Scientist: The target is a HigA family addiction module antitoxin from Aminobacterium sp. MB27-C1: MSNRKEKNMCKIEYDNILAFHPGFYLKELIEDMEITQDEFAKRLDISSKHLSEILSGKASVHEDVAMKLATVLGTSAGLWLNLQAKYNEKCEVIRSDRAELTSPQI

The starting binder is a nanobody, numbered sequentially along its chain: QVQLQESGGGLVQAGGSLRLSCAASGSISRVLAMTWYRQAPGKQREWVATMMGGGILFYASSVEGRFTLSRDNAKNTVYLQMNSLKPEDTAVYYCNLLTLLEEYWGQGTQVTVSS

Predicted complex (target, then binder):
């Protein structure tokens, strides 16, 4: 069992599969806004710890946070939920040991 | 709203080069990433390369060292320079643009590498 997965799960790369946790995109957006993560957490009305876990891929973006992101960033909540779902789906594919995708993920 | 136009595909001999272009037009919101995928007949679509909105680049191991991403922000265009092409690079190449509003796909451009 030689696991090559990184402990920071914001990016998963295996063979020619790439998936980004929503936190990967958020980290870049926060840097572009030139504000601290603590300041962004305050804008979202979530704890800095919770935000840190999202940015490192340790916590998922669920409906509550997705709605807060949508409000703060001017997006739909669905954008963040879909990014989380796509990440989770690719994690499942990798976990099943490089088996072909079992069915279309629609 | 946003239209993606790929170009630059074609037929080339092994060892040759091609440059693909993905031009975005319309009202483009904040770009999170622009990605090239490819799909060979009878195979699953696979990731090739990604440019993050901030310019960070990622390449699939099968193309690293041979393919290079670049962009021209004035033209809203990302390029994929493909060198040292191999027959296994034969595929339809698709451009994907992820923005804060939506994800967009191009129609694809055929790349055929003959031996």
């Amino acid at each position: 069992m030689s696991n090559r997965k990184e402990k920071n799960m914001c990016k998963i790369e295996y063979d020619n599969i790439l998936a980004f946790h929503p936190g990967f995109y958020l980290k870049e957006l926060i840097e572009d806004m030139e504000i601290t993560q603590d300041e962004f957490a305050k804008r979202l009305d979530i704890s800095s710890k919770h935000l840190s876990e999202i940015l490192s891929g340790k916590a998922s973006v669920h409906e509550d946070v997705a709605m807060k992101l949508a409000t703060v960033l001017g997006t739909s909540a669905g954008l963040w939920l879909n990014l989380q779902a796509k990440y989770n789906e690719k994690c499942e594919v990798i976990r099943s040991d490089r088996a072909e995708l079992t069915s279309p993920q629609i | 709203q946003v239209q993606l136009q790929e170009s630059g595909g074609g037929l080339v001999q092994a060892g040759g080069s091609l440059r693909l272009s993905c031009a975005a037009s319309g009202s483009i919101s904040r770009v999170l990433a622009m990605t090239w995928y490819r799909q060979a007949p009878g195979k699953q679509r696979e990731w090739v390369a990604t440019m993050m909105g901030g310019g960070i680049l990622f390449y699939a191991s099968s193309v690293e060292g041979r393919f290079t991403l670049s962009r021209d922000n004035a033209k809203n265009t990302v390029y994929l320079q493909m060198n040292s092409l191999k027959p296994e690079d034969t595929a339809v190449y698709y451009c994907n643009l992820l923005t804060l509003l939506e994800e967009y796909w191009g129609q694809g451009t055929q790349v055929t590498v003959s031996s």

How does it sit?

Colleague: All structures and binding outcomes here are computed, not measured. The binder's CDR1 sets Leu32 against target Tyr25 and Leu29, while its Arg30 forms a salt bridge with target Asp32. In CDR2, Met52 and Phe58 cover target Phe20 and Phe24. In CDR3, Leu98 meets target Tyr25, Leu100 rests on target Thr75 and Trp80, and Glu103 pairs with target Lys86. Framework Trp47 lies across target Glu13, Asn16 and Leu18.

Scientist: Characterise the binding outcome of the first step, L100N.

Colleague: Greatly impaired binding is predicted. Leucine lay against target Thr75 and Trp80, but with asparagine the binder has no reliable placement. This patch probably needs a larger, less polar side chain.

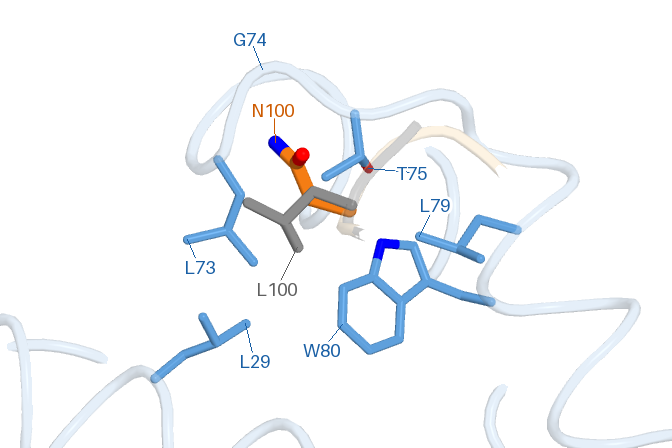
L100N, old side chain gray and new orange, with target Leu29, Thr75, Leu79 and Trp80 in blue. Here and below, any dashes link polar atoms that lie close in one sampled model; only those that persist from model to model count as bonds in the text.

Scientist: Give me a call on G54A: keep, cut, or indifferent?

Colleague: Indifferent; predicted binding is about flat. This CDR2 position retains its backbone hydrogen bond to target Glu28, and the added methyl touches that residue to no evident benefit. Glycine stays.

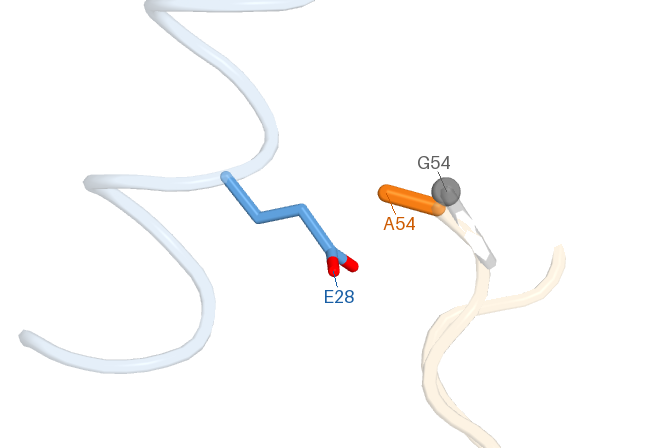
G54A beside target Glu28.

Scientist: True or false: with L100F, the binder no longer binds as well as the running best.

Colleague: False; it is predicted to bind better and becomes the running best. Phenylalanine keeps target Thr75, trades Trp80 for Leu29, and gains a backbone-to-backbone hydrogen bond with Ser76. Binder Leu32 and Leu98 now reach target Leu79, though some contacts elsewhere go. The ring may fill this hydrophobic patch more fully.

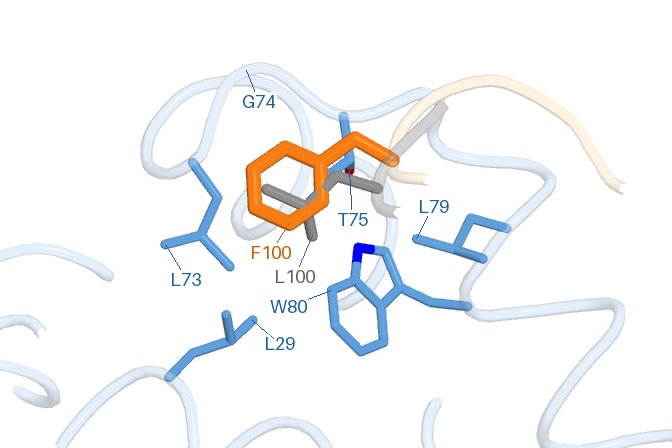
L100F among target Leu29, Thr75, Leu79 and Trp80.

Scientist: Is G54E/Y59R tolerated without loss of affinity?

Colleague: No, predicted affinity falls. Binder Gly54 had a hydrogen bond to target Glu28, and its CDR2 neighbour Tyr59 grazed target Glu13; neither replacement holds a lasting contact. Repulsion from Glu28 is plausible, but either mutation could be responsible.

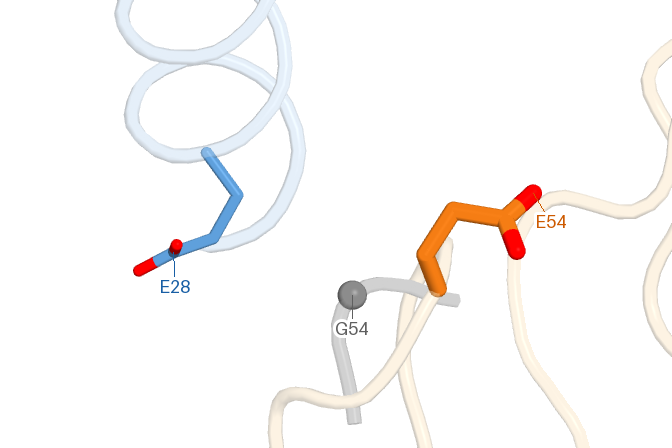
G54E beside target Glu28.

Scientist: Characterise the outcome of L32H.

Colleague: Severely impaired binding, as modelled. Leucine nestled against target Leu29 and Leu79, whereas histidine leaves no convincing bound arrangement. A polar ring probably suits those greasy neighbours poorly.

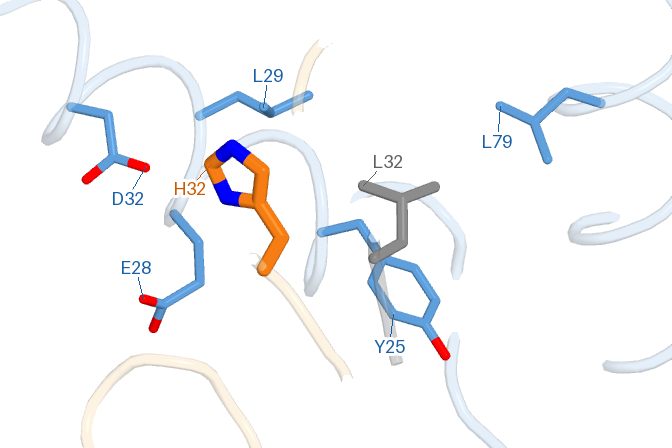
L32H with target Tyr25, Leu29 and Leu79.

Scientist: Keep, cut, or indifferent on I56E?

Colleague: Keep; predicted binding improves, so Glu56 joins Phe100 in the running best. This CDR2 isoleucine only brushed target Glu28, glutamate makes no persistent contact, and binder Met52 lets go of Glu28. The contacts don't explain the gain.

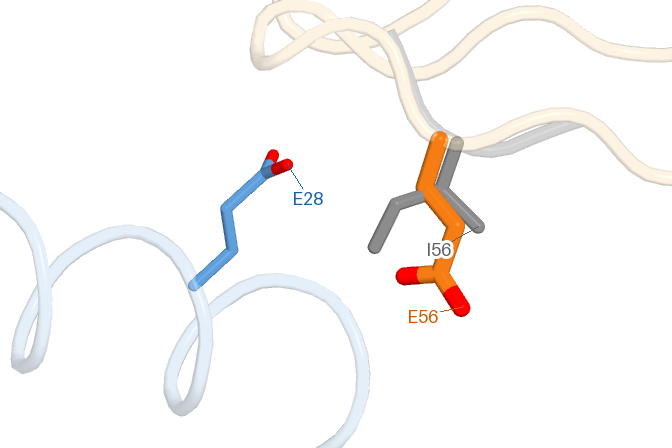
I56E near target Glu28.

Scientist: True or false: R30V/F100N binds less well than the running best.

Colleague: True, it is expected to bind far less well. Arg30 paired with target Asp32, and Phe100 engaged target Leu29, Thr75 and Ser76; now the binder cannot be placed reliably. Asparagine at 100 was damaging alone, so it may suffice, while valine's share is unknown.

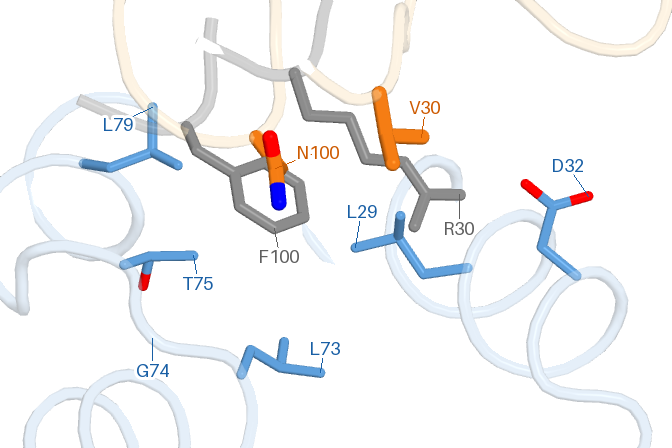
R30V/F100N with target Leu29, Asp32 and Thr75.

Scientist: Is L32F tolerated?

Colleague: No, much of the predicted affinity is lost. The ring keeps target Tyr25 and Leu29 but exchanges Leu79 for Trp80. Binder Met52, Phe58 and Leu98 each lose a hydrophobic partner, while new contacts appear at target Asn16 and Leu18. The extra bulk seems to shift the whole binder.

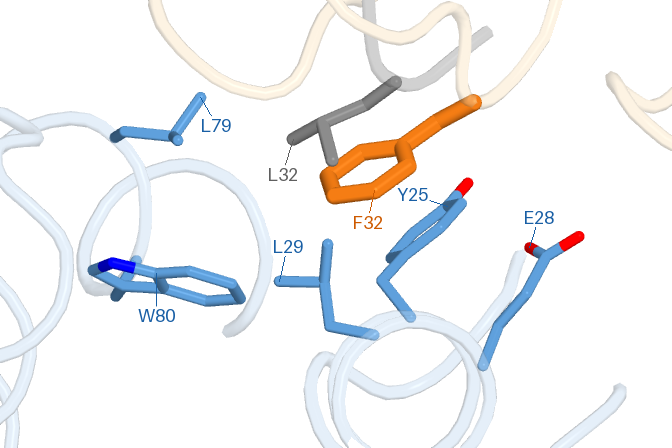
L32F among target Tyr25, Leu29, Leu79 and Trp80.

Scientist: How would you characterise G53R/L98Y?

Colleague: Greatly impaired computed binding. In CDR2, Gly53 skimmed target Glu28; arginine reaches Leu29 and pairs with Asp32, which loses its bridge to binder Arg30. Tyrosine at 98 keeps target Leu79 and Leu83 but swaps Tyr25 for Lys86. Competition between arginines or the larger ring could be at fault.

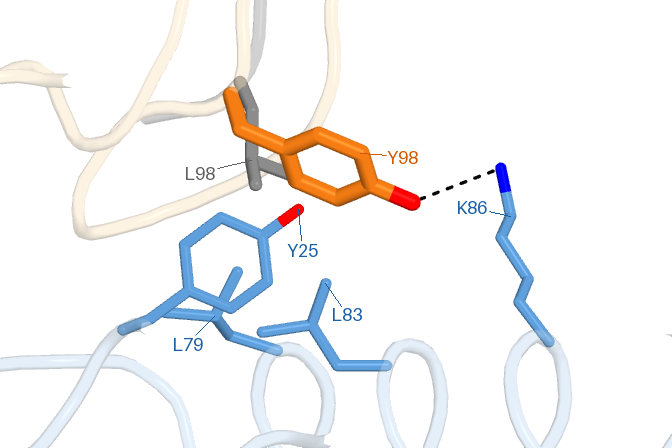
L98Y with target Tyr25, Leu79, Leu83 and Lys86.

Scientist: Your call on F100Y?

Colleague: Cut; predicted binding worsens sharply. Tyrosine retains phenylalanine's contacts and adds target Leu73, while binder Phe58 loses target Phe20. That hardly explains so large a drop, though burying a hydroxyl among nonpolar groups may be costly.

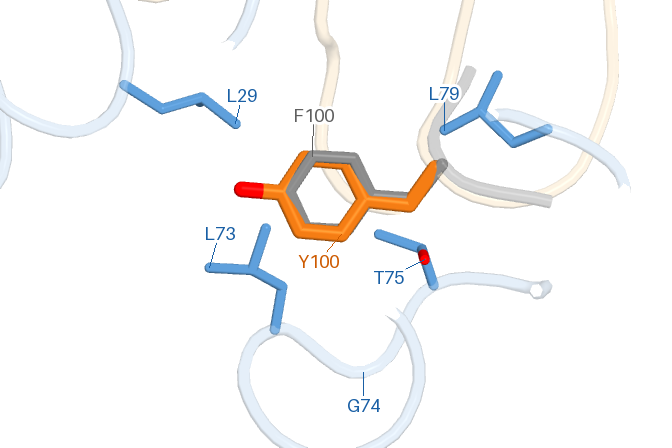
F100Y among target Leu29, Leu73 and Thr75.

Scientist: True or false: L101Y falls short of the running best.

Colleague: True, its modelled binding is far weaker. This CDR3 leucine rested on target Thr75. Tyrosine also touches Ser76 and hydrogen-bonds to the Gly74 backbone, but binder Phe58 again loses target Phe20. Local gains may come at the expense of fit elsewhere.

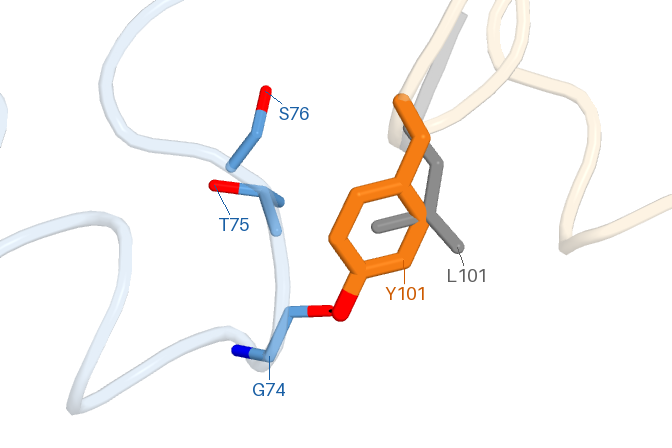
L101Y beside target Gly74, Thr75 and Ser76.

Scientist: Is T50V/G54R tolerated without loss of affinity?

Colleague: Yes, and predicted affinity even improves, so both CDR2 mutations enter the running best. Thr50 scarcely reached target Leu18 and Phe20, whereas valine settles against Phe20. Arg54 replaces glycine's hydrogen bond by lying along target Glu28 and forming salt bridges with Glu31 and Asp32. Both look chemically well matched, and this step cannot divide the credit. Binder Glu56 does end up near the like charge of target Glu28.

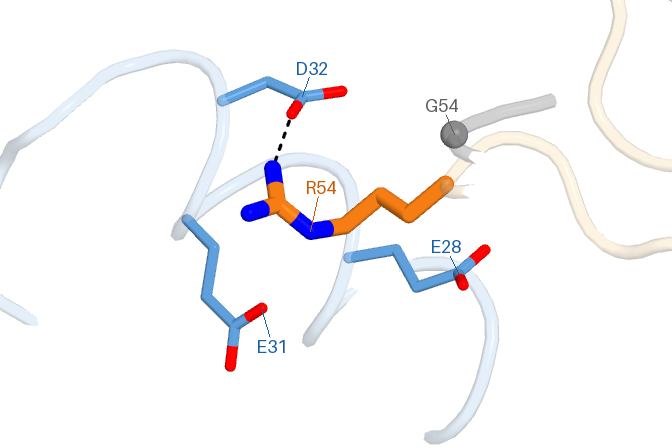
G54R with target Glu28, Glu31 and Asp32.

Scientist: Characterise the outcome of E103W.

Colleague: Impaired binding is predicted. Tryptophan leans on target Lys86 but cannot replace the salt bridge. Binder Leu98, Phe100 and Leu101 also lose contacts, suggesting that the charge pair steadies CDR3.

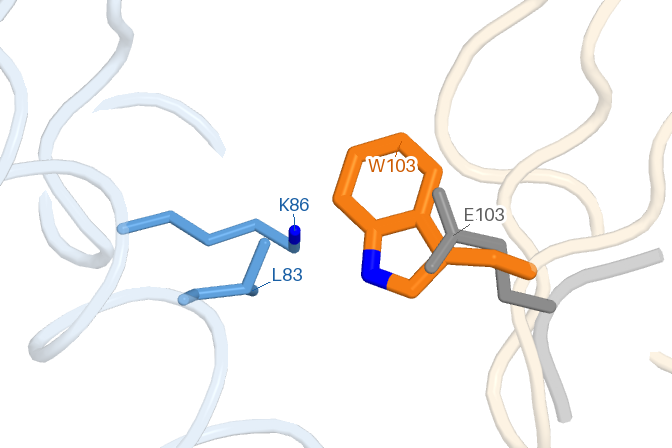
E103W beside target Leu83 and Lys86.

Scientist: Keep, cut, or indifferent on F58W?

Colleague: Cut; computed binding worsens. Tryptophan keeps target Lys11 and Phe24, but both it and binder Met52 lose target Phe20. The wider ring probably fits this aromatic cluster less neatly.

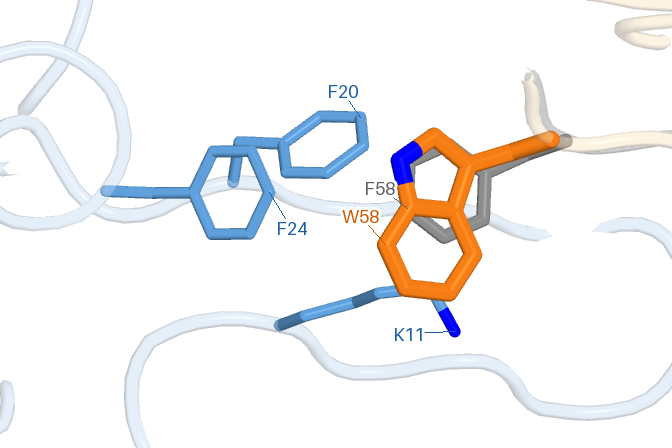
F58W with target Lys11, Phe20 and Phe24.

Scientist: True or false: L32T/F100L weakens binding relative to the running best.

Colleague: True, the predicted loss is large. Leu32 and Phe100 shared target Leu29 and reached Tyr25, Thr75 and Leu79 between them; the variant finds no dependable position. Leucine at 100 supported a bound arrangement at the start, so the small, polar threonine is suspect, though not isolated.

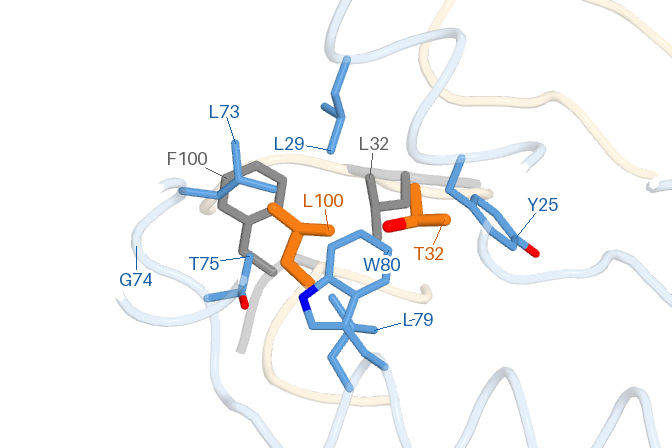
L32T/F100L laid onto the earlier design's pose, with target Tyr25, Leu29, Thr75 and Leu79.

Scientist: Is R54T/L101F tolerated?

Colleague: No, affinity is expected to drop. Threonine still touches target Glu28 but forfeits the bridges to Glu31 and Asp32. Phe101 keeps target Thr75 and adds Ser76. Lost charge pairing is a likely cause, although the ring may contribute, given how tyrosine fares there.

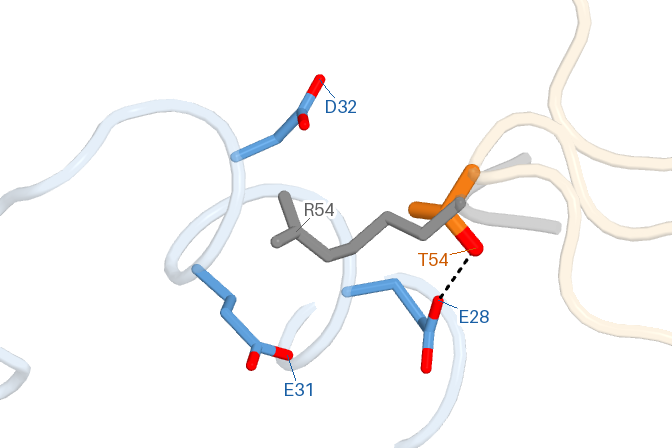
R54T beside target Glu28, Glu31 and Asp32.

Scientist: Which design is best overall?

Colleague: The one carrying T50V/G54R/I56E/L100F, with a confidently modelled interface and far better predicted binding than the start: QVQLQESGGGLVQAGGSLRLSCAASGSISRVLAMTWYRQAPGKQREWVAVMMGRGELFYASSVEGRFTLSRDNAKNTVYLQMNSLKPEDTAVYYCNLLTFLEEYWGQGTQVTVSS

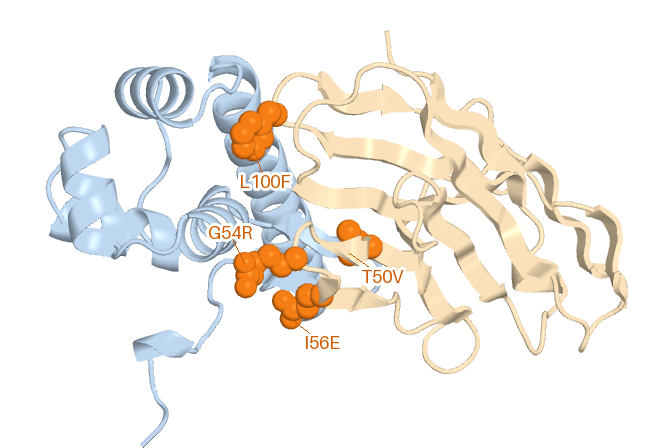
The final complex, target pale blue and binder pale orange, with the T50V/G54R/I56E/L100F side chains as orange spheres.

Scientist: What does this target want from a binder?

Colleague: The predictions favor closely fitted nonpolar side chains at the centre. Binder Leu32, Leu98, Phe100 and Leu101 cover target Tyr25, Leu29, Thr75 and Leu79. Binder Val50, Met52 and Phe58 cover target Phe20 and Phe24, with framework Trp47 alongside.

Around that core they favor complementary charges: binder Arg30 and Arg54 toward the target's Glu31 and Asp32 patch, and binder Glu103 toward target Lys86. The binder's Val50 and Arg54 are supported as a pair, and its Glu56 helps for no evident reason.

They argue against polar groups at binder positions 32 and 100, bulkier aromatics at 32, 58 and 101, and exchanging the charge at 103 for a ring. An added contact often brings no predicted gain when the surrounding fit is disturbed.